# Mutations in a minibinder against an aspartate/glutamate racemase family protein

Target, an aspartate/glutamate racemase family protein from Eubacteriales: MGVKILNLLPVTADVLTSERFDYMCRYLEPDTLVETYQITQGPPTIECEYDEALAAPYVLELCQKAKAEGFQAIFINCFGDPGVKAARELVDLPVFGGFEPATHFALGLADKIGIVTVVPNVVPLIEGNIAKARLEGRVTGVRNVNIPVEELKDHEKMCQALERECLASVREDGSQAIVMGCTGFVEVAERIKAKLLSEGFDVPVLEAAQSALKLCEVYAKLGLRPSRLTYMTPPVR

Starting minibinder: MSEKEKEFEELKKEAYEFMEEMKEVAKEGDPEKRSLTFEKAQKILLKIFKAGEKYEDDEELQEKYEELWEELVSAYREFRES

Predicted structure:
């Protein structure tokens, strides 16, 4: 029998199209099912630490609902990982945001990893996640395209900006693999890889949402669960 | 025919109709219809996946359900690879 994964949208804006959903799920096994829930209160997008903090309570509420409804893994669809560690304390299920899966995949492919995100305000948030993961020696830096999340629907504008910043990451920062630092960067990897190759750089490019869903599938099918020595049940109050 | 058997026959009909729909969409090659069909497939697969708990206590019906599930997943795999 297959596995059921929650795609949890931690923002209230309309950010997911059928085309993006199709692409994110393209490499999942056919018996892996994905259902999308979206918070109904909280920020319209997550573009800073304040937004991430504002989203977290509503994210956690949906995570507990998902446990009750038989989901076997949860993807919190944001590169900032809002509520991920807290959710692991609550639901005894694999829980991932966008940061860990694509980053860990990249660590298997290259020594020096570059990350490119949306707006400058997100950069310190991602740098904090890098520090918590003790990856400062493996990440060359975090660049941004300075495009708000709601404007990523202009696919051509997004791809042109990503090409520029990814090329700079390789040339100037010494990156050997690139991680798309927003789960809204969907269906971009092939174009960016082609651009980098045309400039003489053969480097992998990883999309966060696709990587996260695939890792959720792997953990669910392997029956893996978070360690209770790390993610202890919250104290009774 | 029991209530569970009637429900299963309705699910089976829906699944087979959708398997044919996937074949037709794959032949057409329209990217927009393809994406909408992927979204519909997730809904139908989820509906049938959730229904499986109802048949656990009926060995014959559970076997029919498992066969239907495997047929649906196989058809969906072909659709995704087309």
């Amino acid at each position: 029998m297959g596995v059921k994964i929650l795609n949890l949208l931690p923002v209230t804006a309309d950010v997911l199209t059928s085309e993006r959903f199709d692409y994110m799920c393209r490499y999942l096994e056919p018996d892996t099912l994905v259902e999308t829930y979206q918070i109904t209160q909280g920020p319209p997008t997550i573009e800073c630490e304040y937004d991430e903090a504002l989203a977290a309570p509503y994210v956690l509420e949906l995570c507990q609902k998902a446990k009750a409804e038989g989901f076997q893994a949860i993807f919190i669809n944001c590169f900032g990982d809002p509520g991920v560690k807290a959710a692991r304390e609550l639901v005894d299920l694999p829980v991932f945001g966008g940061f860990e899966p694509a980053t860990h995949f990249a660590l298997g492919l290259a020594d020096k990893i570059g990350i490119v995100t949306v707006v400058p305000n997100v950069v310190p948030l991602i740098e904090g996640n890098i520090a918590k993961a003790r990856l400062e020696g493996r990440v060359t830096g975090v660049r941004n395209v300075n495009i708000p999340v709601e404007e990523l629907k202009d696919h051509e504008k997004m791809c042109q900006a990503l090409e520029r910043e990814c090329l700079a990451s390789v040339r100037e920062d010494g990156s050997q693999a690139i991680v798309m630092g927003c789960t809204g960067f969907v269906e971009v990897a092939e174009r960016i890889k082609a651009k980098l190759l045309s400039e003489g750089f053969d480097v992998p490019v990883l999309e966060a949402a696709q990587s996260a869903l695939k890792l959720c599938e792997v953990y669910a099918k392997l029956g893996l669960r978070p360690s209770r020595l790390t993610y202890m049940t919250p104290p009774v109050r | 025919m029991s209530e569970k058997e009637k429900e299963f026959e309705e699910l089976k009909k829906e699944a087979y109709e959708f398997m044919e729909e996937m074949k037709e969409v794959a032949k057409e090659g329209d990217p927009e219809k393809r994406s909408l069909t992927f979204e519909k497939a997730q809904k139908i697969l989820l509906k049938i996946f959730k229904a499986g708990e109802k048949y656990e206590d009926d060995e014959e019906l559970q076997e029919k359900y498992e066969e239907l599930w495997e047929e649906l997943v196989s058809a969906y795999r072909e659709f995704r690879e087309s």

All structures and binding changes described here are computed predictions, not laboratory measurements.

## p.Gln42Ile

In the p.Gln42Ile mutant, predicted recognition of the target is poorer than in the parent, the best design so far. Gln42, on the binder's second helix, lies against target Phe21 and hydrogen-bonds to the backbone of target Val34. Isoleucine's side chain cannot make that bond, which may explain why the mutant has no reliable placement.

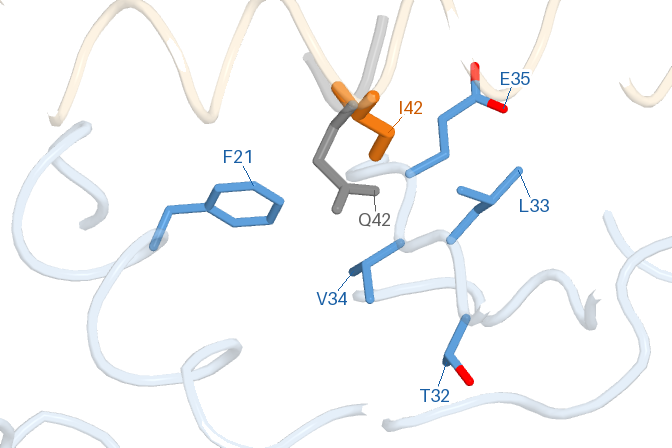
p.Gln42Ile overlaid on the parent's pose near target Phe21 and Val34, with the old side chain gray, the new one orange and target residues blue. Only one of the repeated predictions is pictured each time, with dashes for its possible hydrogen bonds; the text goes by what most predictions agree on, which may be fewer bonds.

## p.Ser35Leu and p.Leu46Tyr

This pair is flagged for a predicted affinity loss. On helix 2, binder Ser35 hydrogen-bonds to target Asp22, while binder Leu46 rests on target Lys4, Leu33 and Glu35. The mutant's position is uncertain; either the missing serine hydroxyl or the bulkier tyrosine could be responsible.

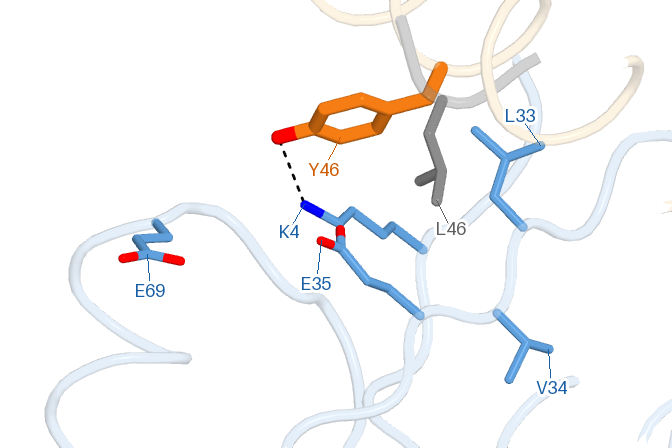
p.Leu46Tyr beside target Lys4, Leu33 and Glu35.

## p.Gln42Trp and p.Phe49Val

This mutant's affinity is estimated to be lower than the parent's, and no dependable complex emerges. Tryptophan replaces the binder's backbone-binding amide with a large ring. Valine shortens binder residue 49, whose phenyl ring covers target Met1, Gly2 and Leu33. Crowding and lost packing are both plausible.

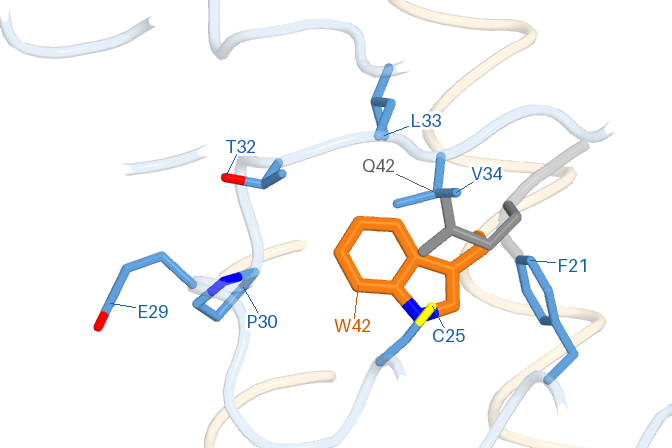
p.Gln42Trp among target Phe21, Thr32, Leu33 and Val34.

## p.Trp69Phe

The prediction for p.Trp69Phe is much better binding. On binder helix 3, tryptophan touches target Met1 and Leu33; phenylalanine keeps these and adds target Asp31. Binder Phe38 gains target Phe21 and Cys25, and binder Gln42 gains target Leu33. Binder Tyr65 leaves target Met1, and binder Lys50 no longer sits near the like charge of target Lys4. The smaller ring may let both helices settle more snugly. This mutant becomes the parent.

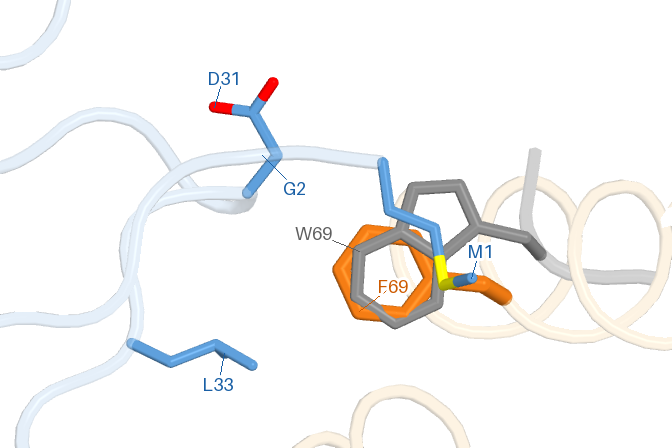
p.Trp69Phe against target Met1, Asp31 and Leu33.

## p.Arg34Lys and p.Ser35Ala

With these mutations, predicted recognition is poorer than in the parent. Binder residue 34 makes no lasting contact as arginine or lysine. Binder Ala35 loses the serine's hydrogen bond to target Asp22 and its contact with target Ser18. The hydroxyl is the likelier cause, although neither mutation is tried alone.

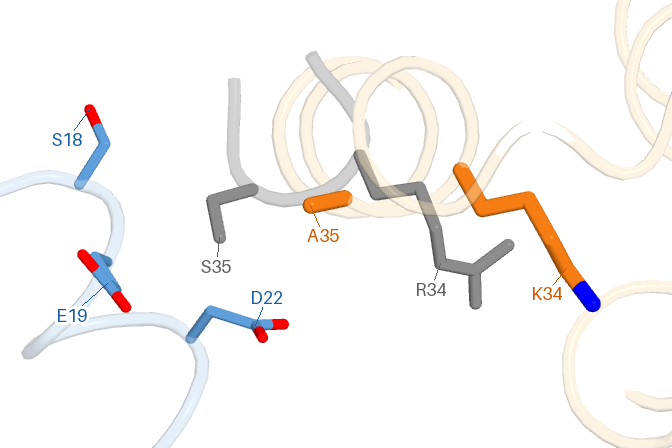
p.Arg34Lys and p.Ser35Ala near target Ser18, Glu19 and Asp22.

## p.Gln42Trp and p.Arg80His

The flag here is a large predicted affinity loss, with no trustworthy placement. Binder Arg80, late in helix 3, hydrogen-bonds to the backbone of target loop residue Leu28 and neighboring Arg26. Histidine is probably too short to substitute. With binder Gln42 also replaced, both helices give up their backbone-binding side chains.

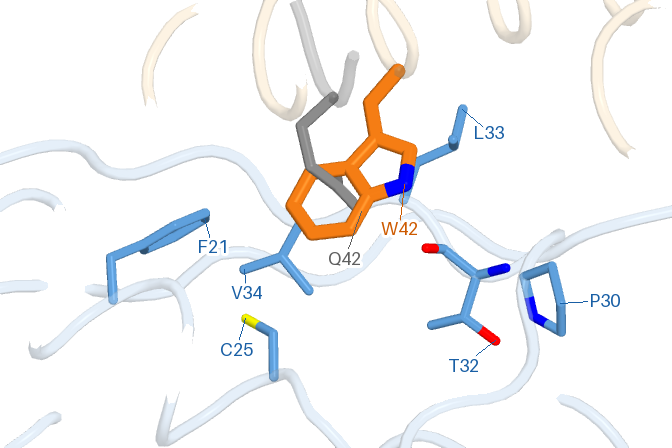
p.Gln42Trp near target Phe21, Leu33 and Val34.

## p.Ser35Phe and p.Val73Lys

Affinity is estimated to be far below the parent's, and the binding mode is unresolved. Phenylalanine puts a bulky ring where binder Ser35 bonds to target Asp22. Lysine puts a long, charged chain where binder Val73 fits against target Pro30 and Asp31. Either could disrupt a close fit.

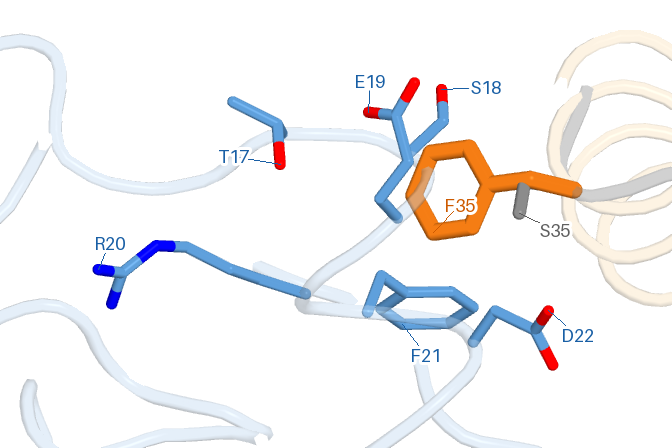
p.Ser35Phe overlaid on the parent's pose beside target Ser18, Glu19 and Asp22.

## p.Gln42Asn

For p.Gln42Asn, the computed verdict is no appreciable difference. The shorter binder side chain trades contact with target Leu33 for Val34, while keeping target Phe21 and the hydrogen bond to the Val34 backbone. The amide seems to matter more than its exact reach. The parent keeps glutamine.

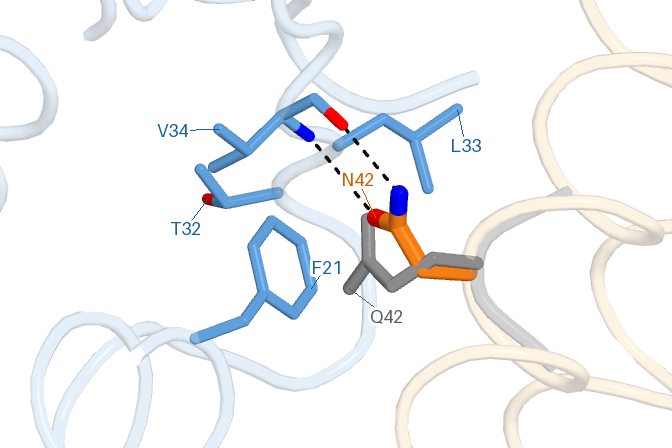
p.Gln42Asn beside target Phe21, Leu33 and Val34.

## p.Phe69Leu and p.Arg80Lys

Predicted recognition by this mutant is far poorer than by the parent, and its placement is unreliable. Leucine removes the binder's ring from target Met1, Asp31 and Leu33. Lysine keeps the charge at binder position 80 but lacks the broad guanidinium group that bridges the backbone of target Arg26 and Leu28. Both may contribute.

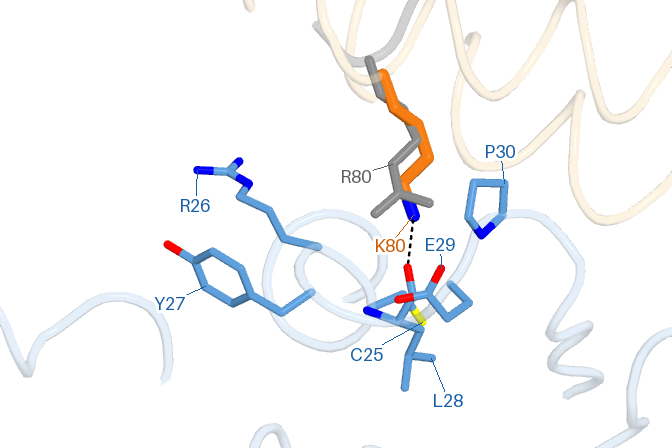
p.Arg80Lys near target Arg26, Leu28 and Pro30.

## p.Glu39Asp

This mutation is flagged for a predicted loss of affinity. Binder residue 39, on helix 2, still hydrogen-bonds to target Ser18 and now also presses against it. However, binder Ser35 loses contact with target Ser18, and binder Gln42 with target Leu33. Keeping the bond with a shorter chain may shift the helix unfavorably.

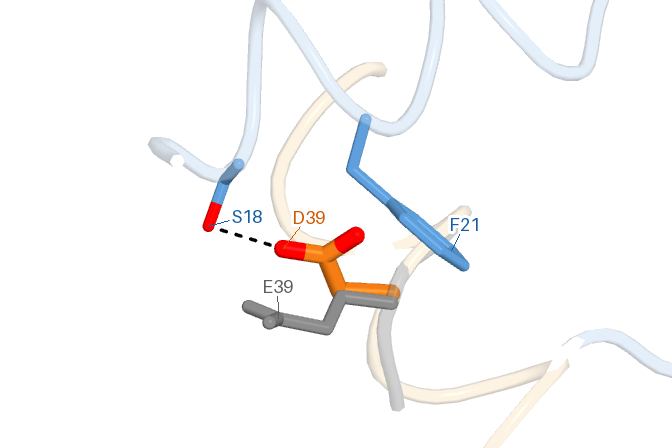
p.Glu39Asp beside target Ser18 and Phe21.

## p.Glu32Lys

The p.Glu32Lys mutant's affinity is estimated to be lower than the parent's. Neither side chain at this helix 2 position touches the target consistently, and binder Gln42 even gains a hydrogen bond to the backbone of target Thr32. The contacts do not explain the loss.

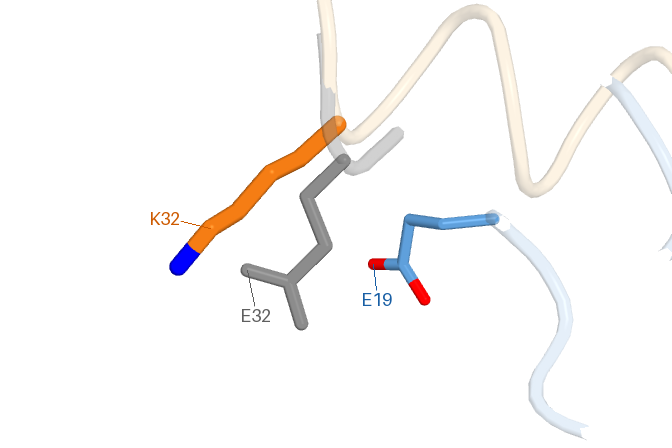
p.Glu32Lys near target Glu19.

## p.Arg80Lys

Alone, p.Arg80Lys is predicted to bind worse. The binder's lysine holds the backbone of target Leu28 but releases Arg26. Binder Phe38 also loses target Phe21 and Cys25, although binder Gln42 gains a backbone bond to target Thr32. Positive charge apparently cannot replace arginine's geometry. The larger loss when paired with p.Phe69Leu suggests that the leucine carries its own cost.

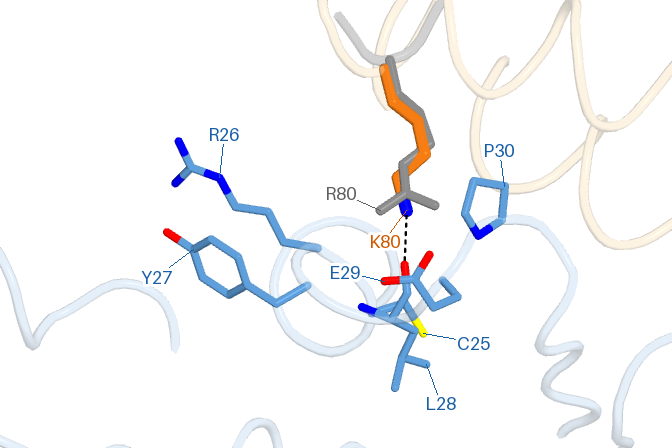
p.Arg80Lys beside target Arg26 and Leu28.

## p.Glu32Arg

In the p.Glu32Arg mutant, predicted recognition is about equal to the parent's. Unlike glutamate or lysine here, the binder's arginine forms a salt bridge with target Glu19, and small contacts appear elsewhere. A peripheral ion pair may add little because water competes for both charges. The mutation is not retained.

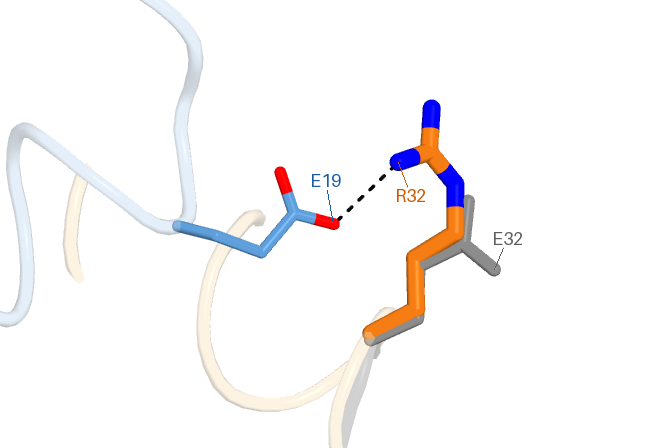
p.Glu32Arg beside target Glu19.

## p.Phe18Met and p.Tyr65Leu

This pair is flagged for a predicted affinity gain. Binder residue 18, on helix 1, has no persistent target contact before or after. On helix 3, binder Leu65 grazes target Met1, which the parent's tyrosine does not steadily reach. Binder Ser35, Leu36 and Glu39 gain packing against target Asp22, Ser18 and Phe21, respectively. Repacking within the binder may present helix 2 better, but neither mutation can be credited alone. Both are carried forward.

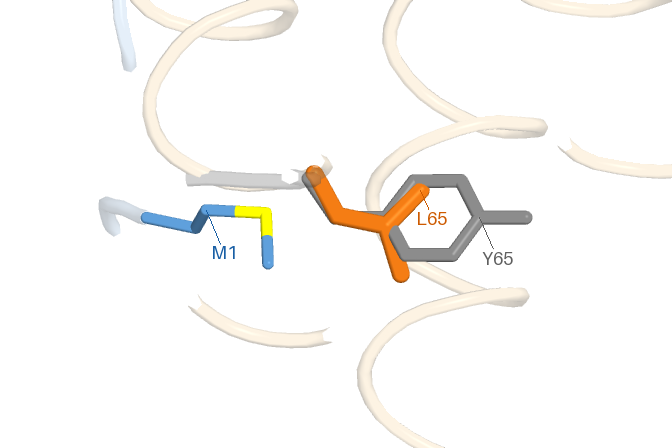
p.Tyr65Leu near target Met1.

## p.Gln42Asn with Met18 and Leu65 in place

Affinity is estimated to be close to the new parent's. Binder Asn42 gives up target Leu33 and the backbone bond to target Thr32, but keeps target Phe21 and the Val34 bond. Binder Phe49 picks up target Gly2. The Val34 bond again looks like the important one, and glutamine stays.

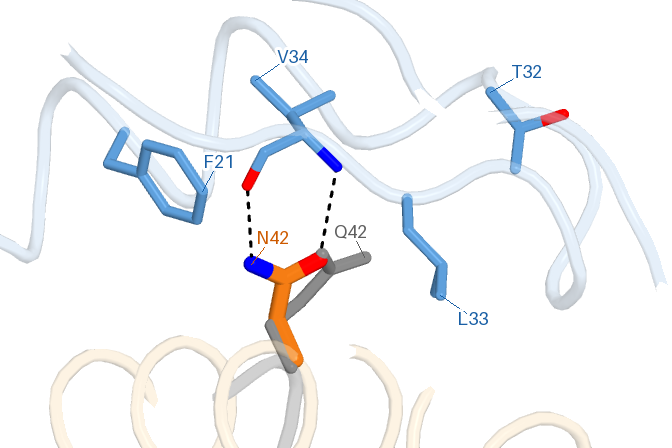
p.Gln42Asn near target Phe21, Thr32, Leu33 and Val34.

## p.Leu36Val

The prediction for p.Leu36Val is essentially no change. On binder helix 2, leucine rests against target Ser18, whereas the shorter valine only brushes it. This contact seems dispensable. The parent is unchanged.

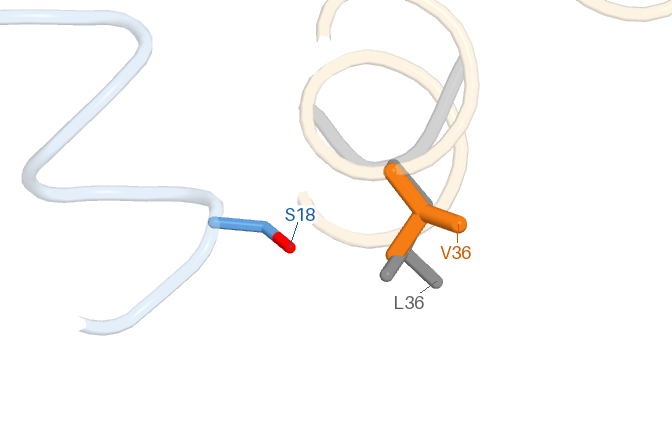
p.Leu36Val near target Ser18.

## p.Leu36Val and p.Tyr76Phe

With this pair, predicted recognition improves over the parent. Binder Val36 again only skims target Ser18, and the ring at binder position 76, on helix 3, stays against target Pro30. Since p.Leu36Val alone is neutral, the gain points to p.Tyr76Phe, at least in this combination. Removing the hydroxyl may suit a nonpolar setting beside proline, though the contacts show no clear cause. Both mutations enter the parent.

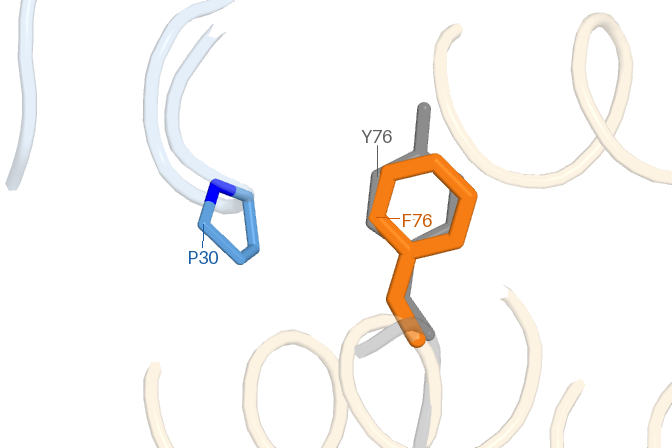
p.Tyr76Phe against target Pro30.

## p.Phe49Tyr

This mutation is flagged as neutral for predicted affinity. The binder's ring still covers target Met1, Lys4 and Leu33, and the added hydroxyl hydrogen-bonds to target Gln72. That bond may merely replace one to water. Phenylalanine is retained.

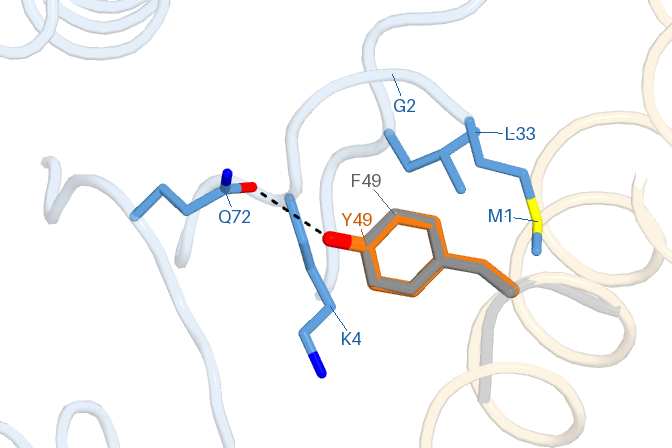
p.Phe49Tyr among target Met1, Lys4, Leu33 and Gln72.

## The resulting design

The best design carries p.Phe18Met, p.Leu36Val, p.Tyr65Leu, p.Trp69Phe and p.Tyr76Phe. It is predicted to bind far better than the starting design, with a confidently modelled interface.

Final sequence: MSEKEKEFEELKKEAYEMMEEMKEVAKEGDPEKRSVTFEKAQKILLKIFKAGEKYEDDEELQEKLEELFEELVSAFREFRES

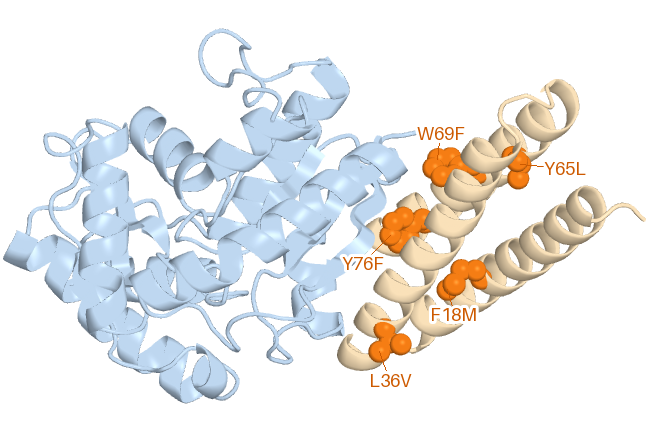
The final complex, with the target pale blue, the binder pale orange and side chains that differ from the start as orange spheres.

## What the target asks of a binder

The predictions favor a nonpolar core on binder helices 2 and 3. Binder Leu45, Leu46, Phe49 and Phe69 surround target Leu33, with the rings also covering target Met1. Position 69 fares much better with phenylalanine than tryptophan, and position 49 accepts tyrosine too. Binder Phe38 covers target Phe21 and Cys25, while binder Val73 and Phe76 meet target Pro30. Binder Met18 and Leu65 are favored as a pair.

Around this core, the predictions favor precisely placed polar groups: a glutamine or asparagine amide at binder position 42 for the target Val34 backbone, and arginine at 80 for the backbone of target Arg26 and Leu28. Binder Glu39 suits target Ser18, and binder Ser35 appears to suit target Asp22, though it is only changed in pairs. Binder Lys50 and Glu53 form salt bridges with target Glu35 and Lys4, respectively, but their value is untested.

The predictions disfavor removing the amide at binder position 42, shortening Glu39, and placing lysine at 32 or 80. Extra polar bonds at the rim, from binder Arg32 or Tyr49, bring no computed gain.